The binder covers a broad surface of the large ribosomal subunit protein uL22 from Acetivibrio thermocellus: an exposed strand edge, the nonpolar side of a neighbouring helix, and an extension rich in arginine. All structures and binding effects described here are predicted by computation, not observed in experiments.

Target sequence: MLTKREKKELGIGKDQGKAILRYARISPRKVRIVLDLIKGKDIDEAYAILRYTPKAASSILFKLLKSAEANATNNNGLNRDNLYVAEAYADQGPTLKRILPRARGSADRIRKRTSHITLVVKERS

Starting binder, a helical miniprotein of 82 residues: GWRELLERYAKQAESPEEARLAFEQVERLRSIGFSDEELQEIMAELYSDGGQNFEFFVINLSNLVEAVEEAAEEAAEEEENQ

Each mutant is built on and compared with the reference, the best design so far, which is initially the starting binder.

The first replacement, Asn53→His, alters a binder loop residue that only grazes target Ser67. It is predicted to be harmless but brings no gain, so it is not kept. Histidine makes the same marginal contact, suggesting that neither side chain contributes much here.

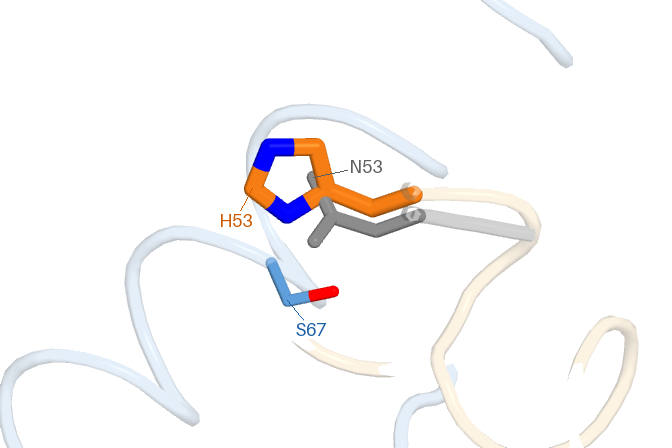
Asn53→His beside target Ser67, with the old side chain in gray, the new one in orange and the target in blue. In every panel, a dashed line is a polar contact in that particular model; the description keeps to bonds found in a majority of the models.

Leu64→Ile changes a residue of binder helix 4 that rests against target Tyr23. The predicted effect is very harmful, and leucine stays. Isoleucine still meets target Tyr23 and adds Ile99, but the binder sits differently, and its Phe56 and Asn60 lose their packing against target Ile60 and Arg22, respectively. Branching next to the backbone probably fits this site poorly, even though the side chain is no larger.

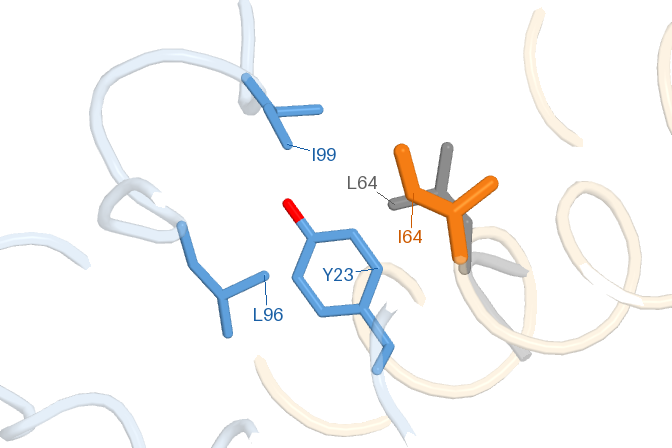
Leu64→Ile with target Tyr23, Leu96 and Ile99.

The next mutant pairs Glu41→Asp in helix 3 with Gln52→His in the following loop. Glu41 has no lasting partner on the target, while Gln52 hydrogen-bonds to target Asn75. The pair is predicted to be neutral and is set aside. Asp41 forms a salt bridge with target Arg5, and His52 bonds to the target backbone at Lys8 and Glu9. However, the binder moves and its Leu46 leaves target Arg22, so gains and losses may cancel.

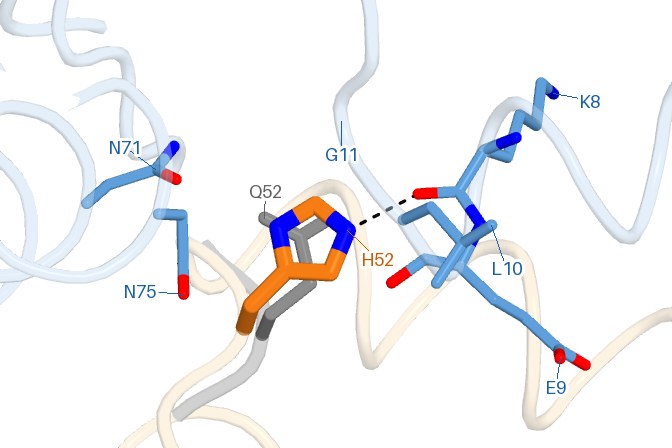
Gln52→His among target Lys8, Glu9, Asn71 and Asn75.

Phe34→Tyr adds a hydroxyl to a loop residue that brushes target Arg102. Predicted binding is essentially unchanged, and the reference stands. Tyrosine lies against target Ile99 and Arg102 and hydrogen-bonds to the backbone of Leu100. Lost packing between binder helix 4 and target Ile60 and Ile110 may offset these additions.

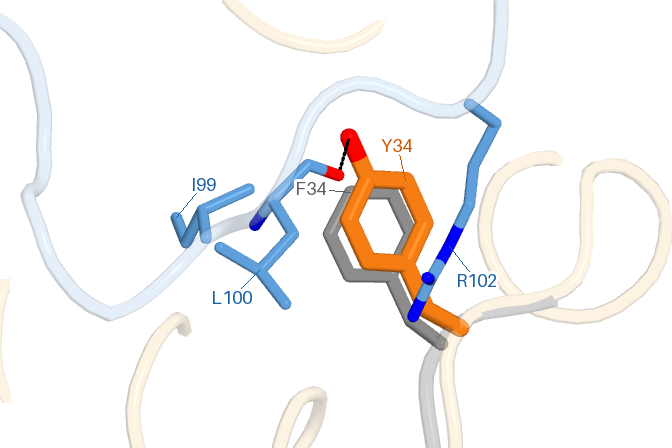
Phe34→Tyr with target Ile99, Leu100 and Arg102.

Ala44→Phe, Ser48→Val and Phe56→Met come together. Neither Ala44 nor Ser48, both in helix 3, consistently reaches the target, whereas Phe56 in helix 4 sits among target Leu21, Ile60, Lys63 and Leu64. The combination is predicted to be helpful and becomes the reference. Phe44 now lies against target Lys4 and Arg5, Met56 meets target Leu21, Leu64 and Ser67, and Val48 remains free. The ring may cover the nonpolar stems of the charged side chains, and flexible methionine may fit its patch more easily, but their contributions cannot be separated.

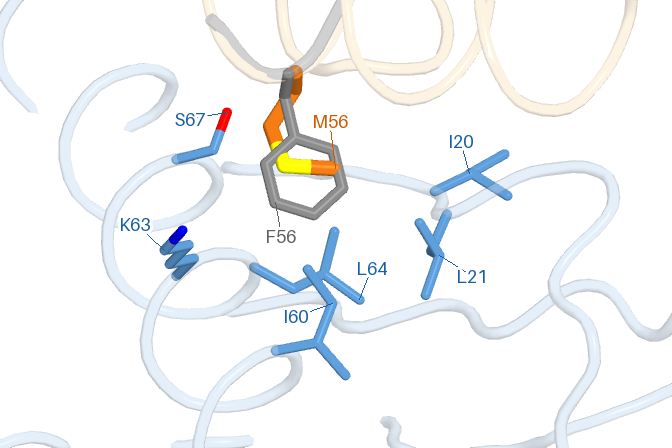
Phe56→Met amid target Leu21, Ile60, Lys63, Leu64 and Ser67.

In this reference, binder Gln52 hydrogen-bonds to target Lys8, while binder Asn63 bonds to the backbone of target Arg22 and touches Tyr23. Making Gln52→Asn and Asn63→Asp together is predicted to be strongly harmful, and both are dropped. Asn52 bonds to the target backbone at Lys8 and Glu9, while Asp63 trades the old contacts for a salt bridge with target Arg113. Aspartate lacks the amide group that can donate a hydrogen bond to a backbone carbonyl. This plausibly explains the loss, although Asn52 may share the blame.

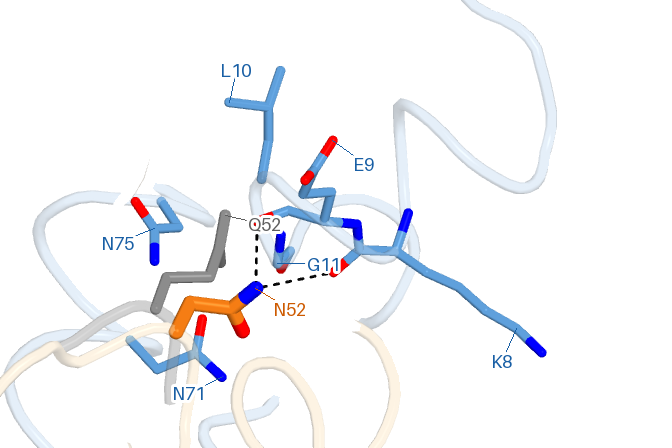
Gln52→Asn near target Lys8, Glu9, Asn71 and Asn75.

Gln52→Gly removes the side chain that bonds to target Lys8. The prediction is that this is slightly helpful, and it is carried forward. Glycine only skims target Leu10, but in binder helix 1, Arg8 gains bonds to target Met1 and Glu6, and Tyr9 also bonds to that glutamate. A more pliable loop may let the helices settle better.

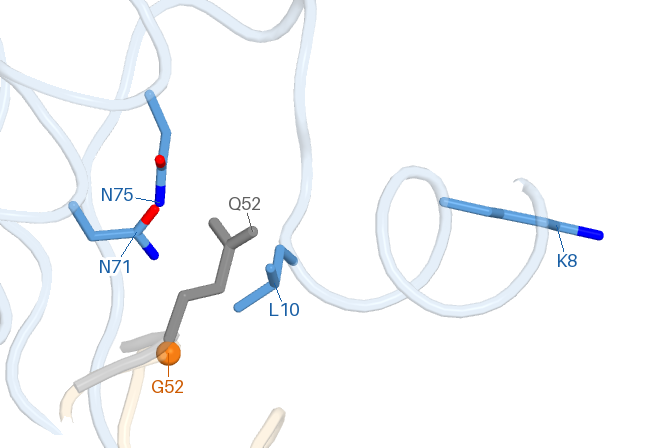
Gln52→Gly with target Lys8, Leu10, Asn71 and Asn75.

Gly50→Ala adds a methyl group at the end of helix 3, where the binder backbone hydrogen-bonds to target Ser67. Predicted to be merely harmless, it is not adopted. The bond survives, as is reasonable for an interaction that needs no side chain.

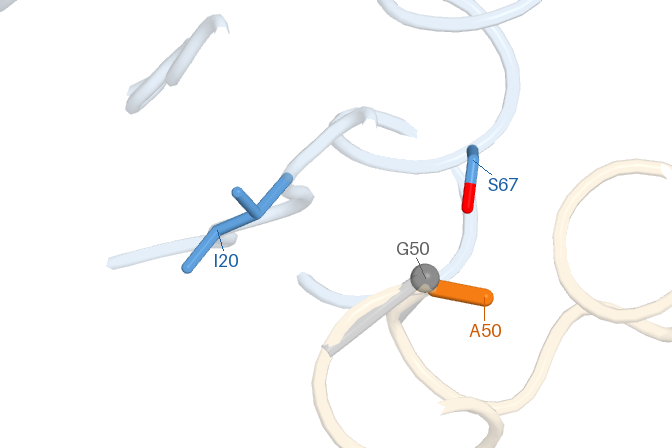
Gly50→Ala beside target Ile20 and Ser67.

Tyr9→Asn, Glu41→Trp and Val48→Asn alter residues that all engage the target in the current reference. Tyr9 bonds to target Glu6, Glu41 forms salt bridges with target Arg5 and Arg98, and Val48 touches target Glu6, Glu9 and Leu10. The set is predicted to make little difference and is not kept. Asn9 loses contact and Asn48 retains only target Leu10, while Trp41 spreads over target Leu96, Arg98 and Ile99. The large ring may make up for what is given away.

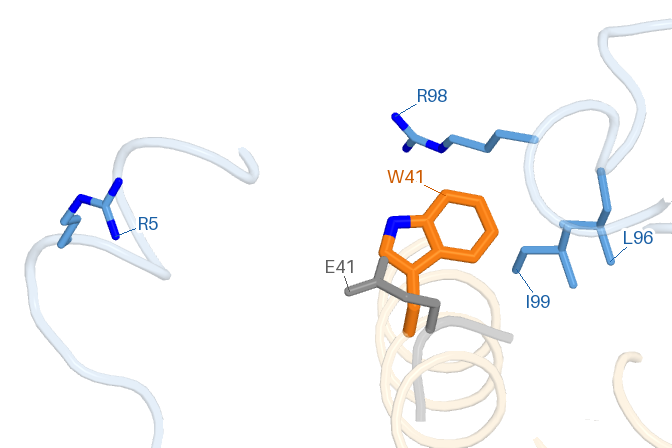
Glu41→Trp with target Arg5, Leu96, Arg98 and Ile99.

Another mutant combines Glu4→Ala, at a helix 1 position without a regular target partner, with Gly50→Ala, at the backbone link to target Ser67. It is predicted to be harmless, with no advantage over the reference, which stays. The link again persists, and new packing against target Ile99 and Pro101 may balance contacts lost at Glu6 and Arg98.

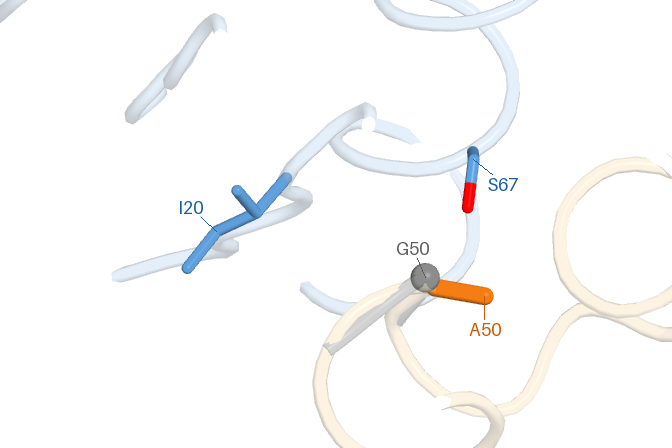
Gly50→Ala, here made with Glu4→Ala, near target Ile20 and Ser67.

Gly50→Ala is next paired with Val68→Ala. The glycine bonds to target Ser67, and the valine, in helix 4, lightly contacts target Ile110. Together they are predicted to be harmful and are discarded. Ala50 holds its bond and Ala68 grazes target Ile99 and Leu100. Links to target Arg98 and Arg102 disappear, but they also do with Gly50→Ala alone, so the contacts leave this result unexplained.

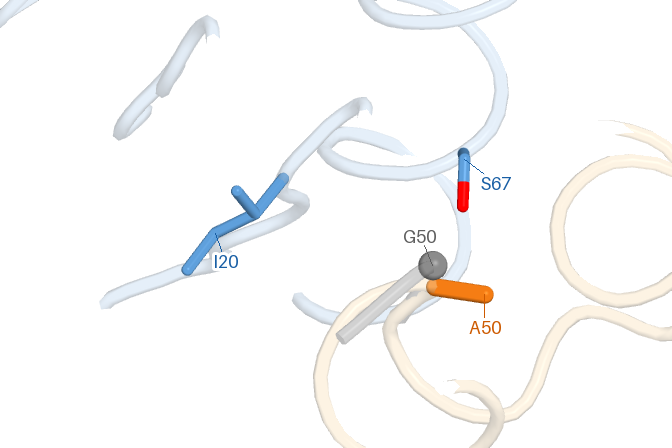
Gly50→Ala, here made with Val68→Ala, near target Ile20 and Ser67.

Glu4→Ala with Val68→Ala shortens both the unengaged glutamate and the valine at the edge of target Ile110. The predicted effect is neutral, leaving the reference in place. Ala68 makes glancing contact with target Ile99, Leu100 and Ile110. Alanine thus seems tolerable here, and the previous penalty may arise from combining it with Ala50.

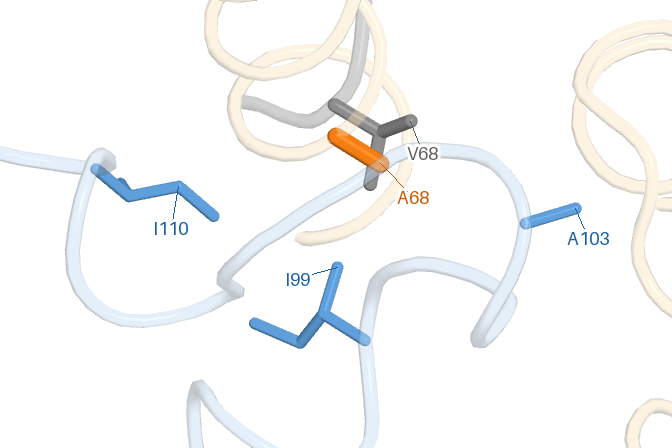
Val68→Ala with target Ile99, Ala103 and Ile110.

Phe44→Glu, Leu46→Thr and Ala71→Ile span helices 3 and 4. Phe44 now covers target Arg5, Glu6 and Glu9, Leu46 lies against target Arg22 and Tyr23, and Ala71 meets target Ser106 and Arg109. This mutant is predicted to be harmful and goes no further. Glu44 forms a salt bridge with target Arg5, Thr46 loses touch with the target, and Ile71 reaches target Leu96, Leu100, Ser106 and Ile110. Lost nonpolar packing along helix 3 is a likely cause, though the bulkier Ile71 could also contribute.

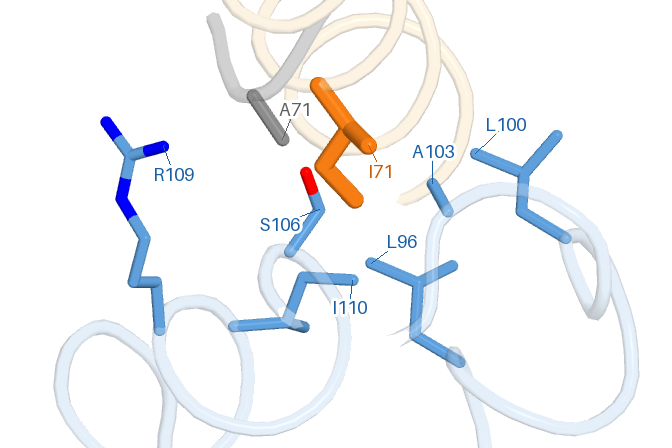
Ala71→Ile among target Leu96, Leu100, Ser106, Arg109 and Ile110.

Glu4→Ala and Met43→Ile change residues in helices 1 and 3 that have no persistent contact with the target. The pair is predicted to be slightly helpful and is kept. Neither new residue engages the target, so the contacts offer no explanation. Since Ala4 brings no gain in its other pairings, Ile43 may be acting on the binder's own packing, but it is not tested alone.

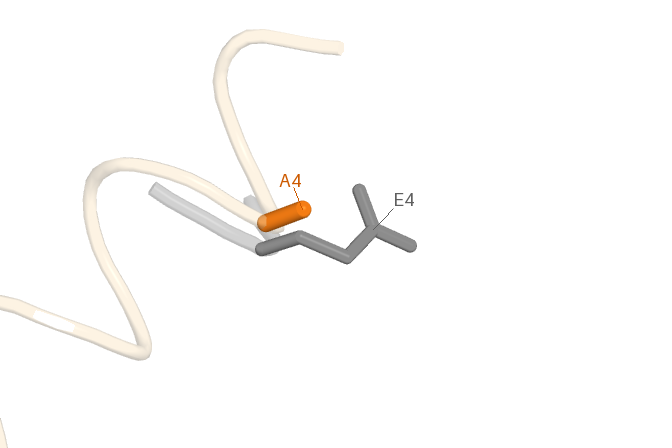
Glu4→Ala, with no target residue near enough to be drawn.

This mutant is the best of the series and is predicted to bind far better than the starting binder. It carries Glu4→Ala, Met43→Ile, Ala44→Phe, Ser48→Val, Gln52→Gly and Phe56→Met.

Final sequence: GWRALLERYAKQAESPEEARLAFEQVERLRSIGFSDEELQEIIFELYVDGGGNFEMFVINLSNLVEAVEEAAEEAAEEEENQ

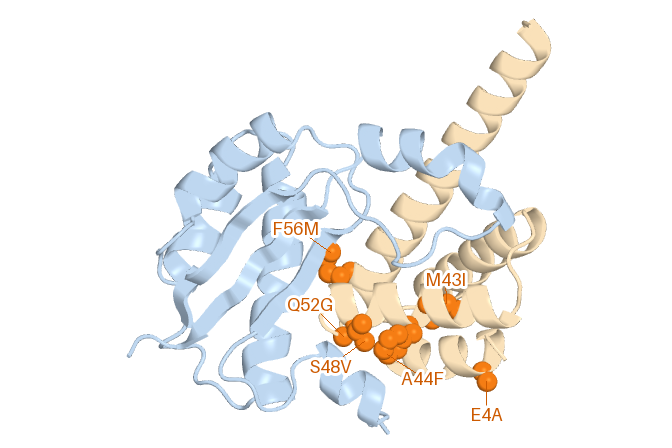
The final complex, with the target in pale blue, the binder in pale orange and side chains that differ from the start as orange spheres.

Against this target, the predictions favor a binder that hydrogen-bonds to the exposed backbone of target Ile20 and Arg22, using the amides of binder Asn60 and Asn63 and the backbone of Asp49, whose charge also pairs with target Arg22. Nonpolar side chains surround these bonds: binder Leu46 and Leu64 against target Arg22 and Tyr23, and binder Met56 and Ile59 on the neighbouring target helix. At the margins, the favored design sets Phe44 and Val48 against the target's first helix, keeps glycine at loop position 52, and offers Glu70, Glu74 and Glu78 to target arginines.

The predictions disfavor isoleucine at binder position 64. On the less direct evidence of combined replacements, they also argue against aspartate at 63, polar residues at 44 and 46, and alanine at both 50 and 68. They favor preserving the central hydrogen bonds and packing over trading them for new salt bridges at the rim.